Arginine is the signature residue of this site on the DUF448 domain-containing protein from Actinomycetota. It recurs across helix and loop, interspersed with alanines, and each copy offers a positively charged tip on a long, partly nonpolar stem. The binder is a helical minibinder of 94 residues. Every structure and binding outcome described here is computed, and none has been measured.

The target sequence is: MTEPVRTCVGCGRKAPQSELARFAAPDGTLVADRKRRLSGRGAYTCRSAACFERARARRAFARTLRRAVAVPAGLNALLDEG

The starting binder is: GNEDDLEIDVEEVEKRVDKFIKRIRKELSKVKSEDDLRKFRKILENRSLEMFDMFDKLFNKAEKMGDIELLKALEKEFDKFLAFSFKVMKKINQ

The predicted pose of the binder on its target:
Amino acid sequence: MTEPVRTCVGCGRKAPQSELARFAAPDGTLVADRKRRLSGRGAYTCRSAACFERARARRAFARTLRRAVAVPAGLNALLDEG
Amino acid sequence: GNEDDLEIDVEEVEKRVDKFIKRIRKELSKVKSEDDLRKFRKILENRSLEMFDMFDKLFNKAEKMGDIELLKALEKEFDKFLAFSFKVMKKINQ
Repeated sequence: MTEPVRTCVGCGRKAPQSELARFAAPDGTLVADRKRRLSGRGAYTCRSAACFERARARRAFARTLRRAVAVPAGLNALLDEG
Repeated sequence: GNEDDLEIDVEEVEKRVDKFIKRIRKELSKVKSEDDLRKFRKILENRSLEMFDMFDKLFNKAEKMGDIELLKALEKEFDKFLAFSFKVMKKINQ
């Protein structure tokens, strides 16, 4: 089976979802869903701090997830590890 | 006209955000029971989806126009809506 293609909400690049970082906000706080265990709507970015920061600055997580989200400090540092 | 003729009126957006806030505060003040809270959560969800739909259309239009100042104005109103919504969610989840 071919995995779904997703759009990076930071830069607009389309890629198989395994190439992108997934985020969700089950309690209204944005978390990285590294193991793809969280159900519901997700938002995806390239695995780069630049794409994460662009998404944060453009309020792309709230727009994509269709909910108010808090974006914890330091979450983008995890993206540069991966 | 059509969607390409739609003029974005930031003052109208501001009024819609204020109306959303006023309505949600009114509905929250009516919550006395767990059944009331369940009903309030649905009202909040539905009204919020309407706001997200409106903002998505406006952001897409402003982005296509390349209008940086309009994007900044929309972001300000969107942040007001999000900040209020976050405070409400924190209150009802305590």

On the target, R54, A57, R58, A62 and R63 lie in helices, while G28, R59, R66, R67, A68 and A70 lie in loops. The binder meets them with its second and third helices. Every swap is made in the binder, and each variant is compared with its parent, the best design up to that point.

## Variant 1: L49D

It would seem that L49D leaves predicted affinity for the target higher. Leucine at this position in helix 2 only grazes target R66, whereas aspartate forms a salt bridge with it and a backbone hydrogen bond. Replacing a marginal nonpolar contact with these polar ones probably accounts for the gain. The swap is carried forward.

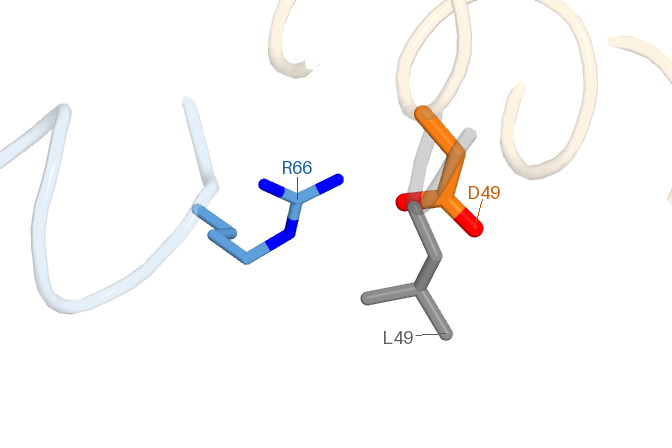
L49D beside target R66, with the old side chain in gray, the new one in orange and target residues in blue. In every panel, a dashed line is a polar contact in that particular model; a bond that most other predictions lack is treated as absent in the text.

## Variant 2: F78W

F78W, compared with the parent, is predicted to reduce affinity. Both rings, on helix 3, rest against target R59, A62 and R63. With tryptophan, binder N60 gains a hydrogen bond to R63 and binder L82 reaches R59, but binder E75 loses its packing and salt bridge with R59. The larger ring may disturb its neighbours, and F78 stays.

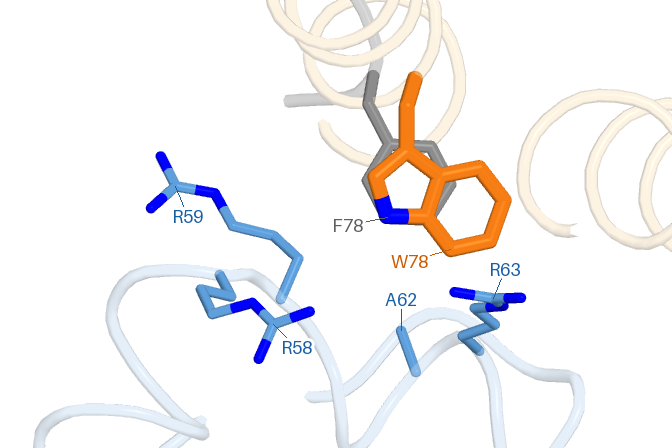
F78W with target R58, R59, A62 and R63.

## Variant 3: D79Y

D79Y is expected to weaken binding greatly. The aspartate, on helix 3, forms a salt bridge with target R59; with tyrosine, the binder cannot be placed reliably on the target. Lost charge and added bulk are both plausible causes. The parent is retained.

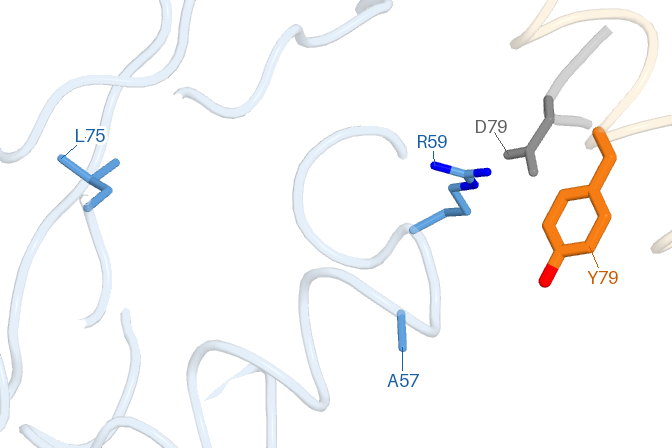
D79Y with target A57, R59 and L75.

## Variant 4: E75F

The E75F form of the binder is modelled to grip the target more tightly. Glutamate here in helix 3 lies against target R59 and pairs with its charge, while phenylalanine lies against both R58 and R59. An aromatic face suits arginine's stem and flat tip, and this broader contact apparently outweighs the lost salt bridge. F75 joins the parent.

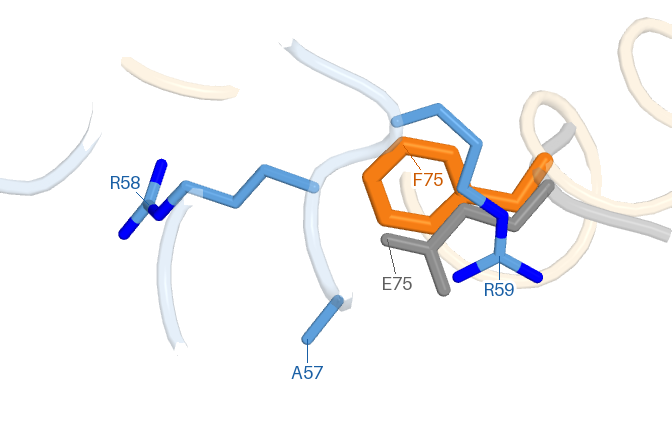
E75F with target A57, R58 and R59.

## Variant 5: D79T/F86L

It would seem that D79T/F86L leaves computed affinity lower. Threonine gives up the salt bridge to target R59 and hardly reaches it. Leucine, further along helix 3, keeps the contacts with target A68 and A70 and adds V69. Binder D56 gains a salt bridge to target R63 and binder L82 meets R59, but binder E63 loses R58 and binder F78 loses A62. This variant alone cannot separate the two swaps, and neither is kept.

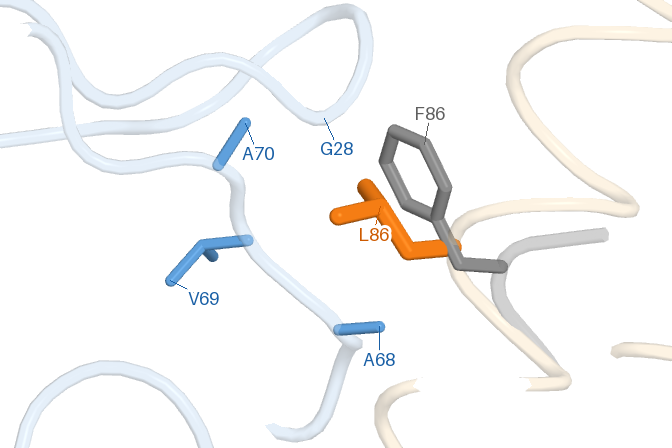
F86L with target G28, A68, V69 and A70.

## Variant 6: F52L

F52L is predicted to reduce affinity sharply relative to the parent. The phenylalanine, on helix 2, spans target R66 and R67, but leucine reaches only R66. Reduced coverage of this loop may contribute to the drop, which comes despite a new salt bridge from binder D56 to target R63. F52 remains.

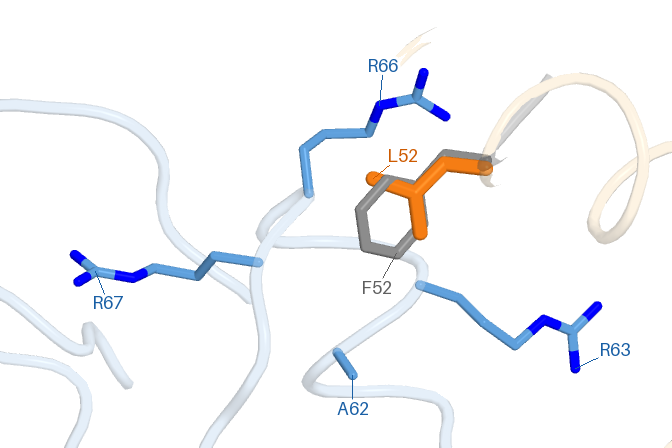
F52L with target A62, R63, R66 and R67.

## Variant 7: F59I

F59I is expected to improve binding. Isoleucine, on helix 2, rests against target R63 as phenylalanine does, and R63 now also receives a salt bridge from binder D56 and a hydrogen bond from binder N60. The smaller side chain may give these polar neighbours better access to the arginine's tip. This variant becomes the parent.

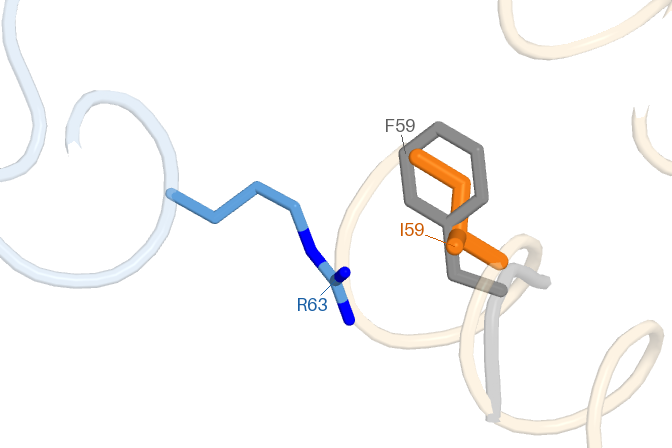
F59I with target R63.

## Variant 8: F52L

The F52L form of the new parent is predicted to grip the target about as tightly as that parent does. Phenylalanine now touches target A62, R66 and R67, and leucine again only R66. These contacts do not explain why the swap, so costly before, is tolerated alongside I59; its effect seems to depend on the background. F52 is kept.

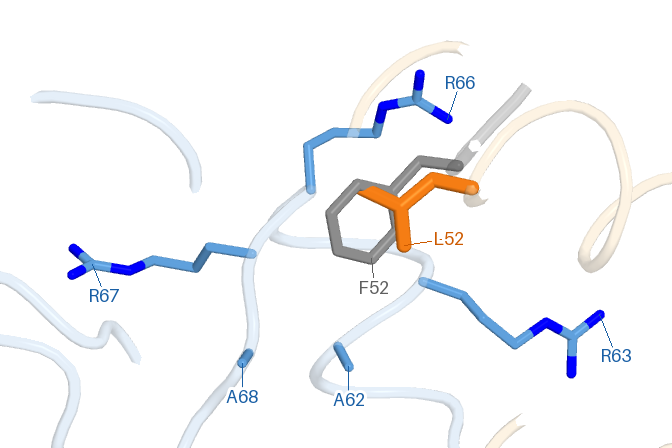
F52L with target A62, R63, R66, R67 and A68.

## Variant 9: E63D

It would seem that E63D leaves predicted affinity about where it was. Glutamate, on helix 2, forms salt bridges with target R58 and R63, and the shorter aspartate pairs instead with R54 and R58. With several arginines in reach, charge may matter more than length. The parent is unchanged.

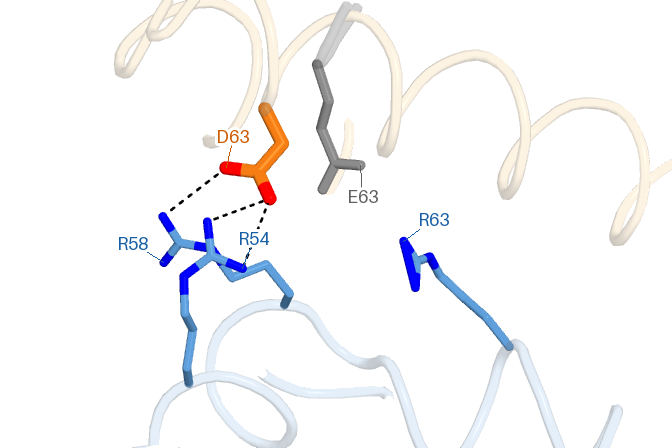
E63D with target R54, R58 and R63.

## Variant 10: F86L

F86L is predicted to roughly preserve the parent's affinity. Phenylalanine covers target A68 and A70, and leucine only A68, so a smaller hydrophobic group appears sufficient. This points to D79T as the likelier liability in variant 5, although the parent has since changed. F86 stays.

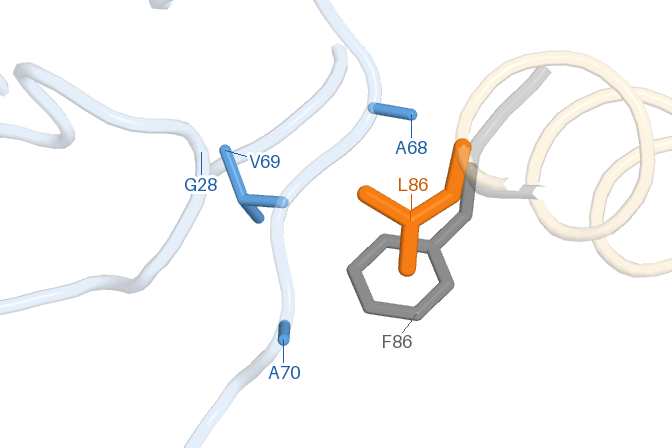
F86L with target G28, A68, V69 and A70.

## Variant 11: F78Y

F78Y is expected to weaken binding severely. Phenylalanine sits against target R59, A62 and R63, whereas the tyrosine variant yields no trustworthy model of the complex. Taken with the tryptophan result, this suggests a snug site that accepts extra bulk or a polar group poorly. The swap is discarded.

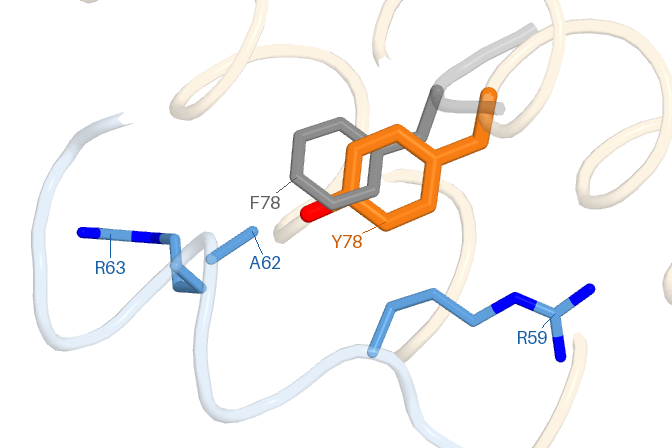
F78Y with target R59, A62 and R63.

## Variant 12: E63K

The E63K form of the binder grips the target far less tightly in the model. Lysine replaces the salt bridges to target R58 and R63 with a positive charge close to both. Attraction presumably turns into repulsion, and the glutamate is retained.

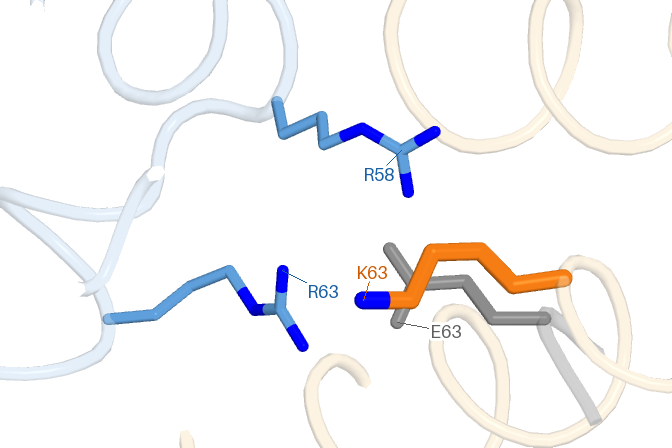
E63K with target R58 and R63.

## Variant 13: F52W/E63Q

It would seem that F52W/E63Q leaves computed affinity much lower. Tryptophan keeps the phenylalanine's contacts with target A62, R66 and R67, but glutamine forfeits the salt bridges to R58 and R63 and only brushes them. Binder F78 also loses touch with target A62. Either swap could contribute, and neither is adopted.

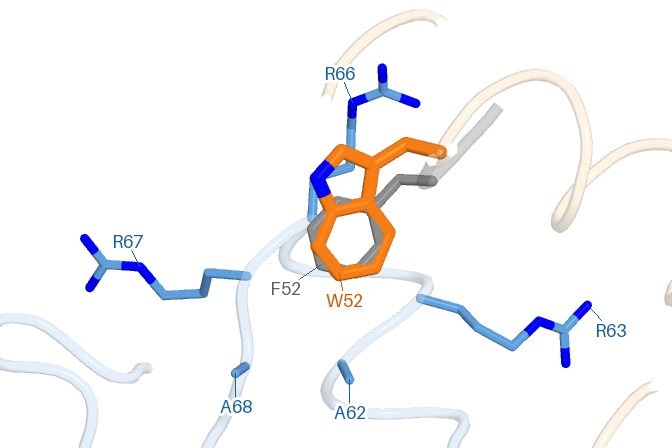
F52W with target A62, R63, R66, R67 and A68.

## Variant 14: E63Q

E63Q alone is predicted to reduce affinity relative to the parent. Glutamine resembles glutamate in size but is neutral, and only faint contact with target R58 and R63 survives, which supports a role for the charge. The loss is smaller than in variant 13, implying that F52W adds a cost there. E63 remains.

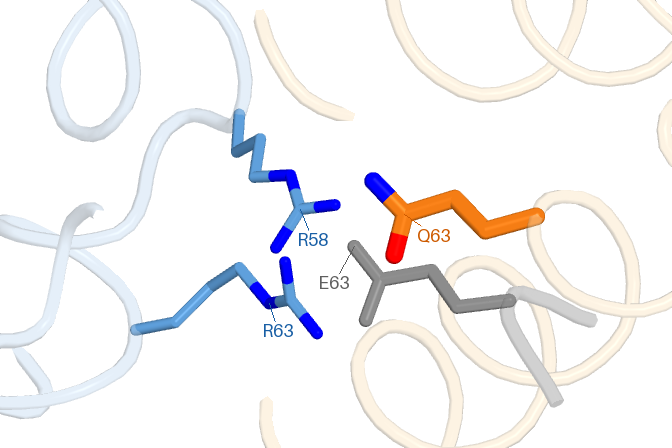
E63Q with target R58 and R63.

## Variant 15: D79W

D79W is expected to weaken binding greatly. Tryptophan removes the acid that pairs with target R59 and, like tyrosine, leaves the binding arrangement uncertain. Every replacement tried here lacks the negative charge, so that salt bridge is a likely common factor. D79 is kept.

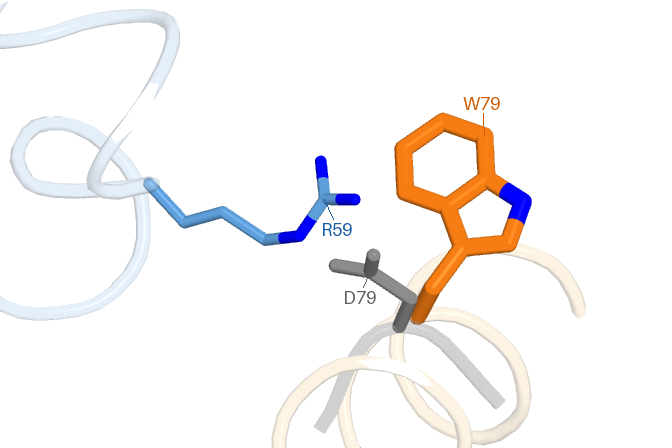
D79W with target R59.

## Variant 16: F75E

The F75E form of the binder, a reversion, is modelled to grip the target less tightly. Glutamate forms salt bridges with target R58 and R59 and lies along R59, but the ring's packing against both is gone, and binder E63 loses its bridge to R58. The two acids may compete for that arginine. As in variant 4, phenylalanine is favored, and it stays.

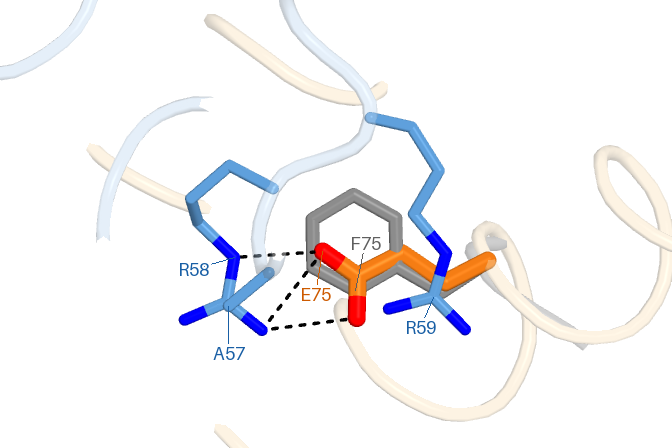
F75E with target A57, R58 and R59.

## Variant 17: K42I/M89Q

It would seem that K42I/M89Q leaves predicted affinity higher. Neither position 42 in helix 2 nor position 89 in helix 3 holds a persistent contact with the target, before or after, so the contacts do not explain the gain. Removing a lysine might help against so positive a site, but neither swap is tested alone. Both are carried forward.

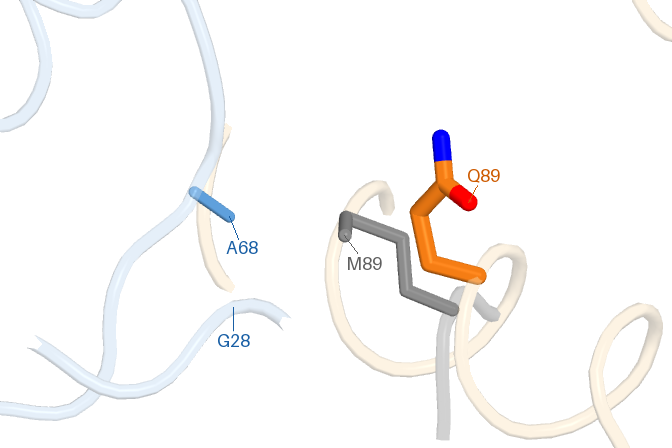
M89Q with target G28 and A68.

## Variant 18: E45K/E69K

E45K/E69K, compared with the parent, is predicted to leave affinity about the same. These positions, in helices 2 and 3 respectively, make no lasting target contact as either glutamate or lysine. Unlike at binder position 63, the reversed charges are probably too distant to matter much. The swaps are not kept.

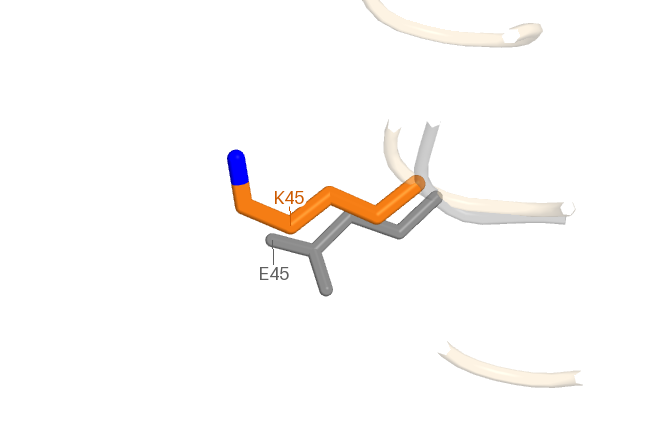
E45K, with no target residue near enough to be drawn.

## The resulting interface

The best design is variant 17, which carries K42I/L49D/F59I/E75F/M89Q. It is predicted to bind far better than the start, and its interface is modelled with confidence.

Its sequence is: GNEDDLEIDVEEVEKRVDKFIKRIRKELSKVKSEDDLRKFRIILENRSDEMFDMFDKLINKAEKMGDIELLKALFKEFDKFLAFSFKVQKKINQ

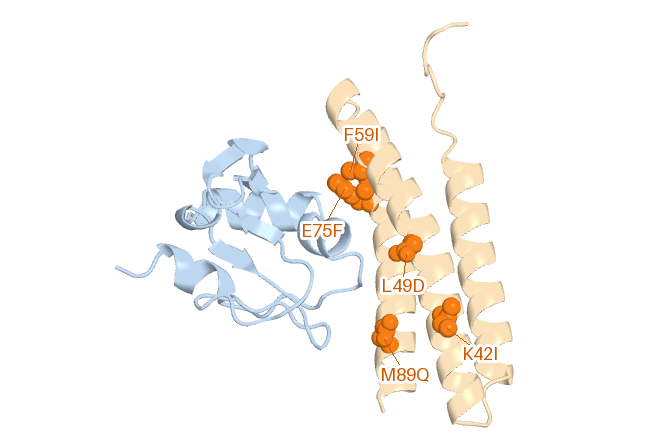
The final complex, with the target in pale blue, the binder in pale orange and side chains that differ from the start as orange spheres.

The predictions favor a binder that meets this target's arginines with both acids and nonpolar surface. Among the acids, binder D49 and D53 pair with target R66, D56 with R63, E63 with R58, and D79 with R59. Position 63 accepts either glutamate or aspartate. Binder N60 adds a hydrogen bond to target R63, although it, D53 and D56 are never varied directly.

The nonpolar positions differ in their preferences. Phenylalanine is favored at binder position 78, against target R59, A62 and R63, and it outperforms glutamate at 75, against R58 and R59. Isoleucine is preferred to phenylalanine at 59, beside target R63. Phenylalanine is the safer choice at 52, over target R66 and R67, since leucine is tolerated in only one of two backgrounds. Binder L82 and F86 cover target A62, A68 and A70, and leucine also serves at 86.

The predictions argue against a neutral or positive side chain at binder position 63, against replacing the acid at 79, particularly with a bulky ring, and against tyrosine or tryptophan at 78. Tryptophan at 52 also looks unfavorable, though it is tested only alongside another swap.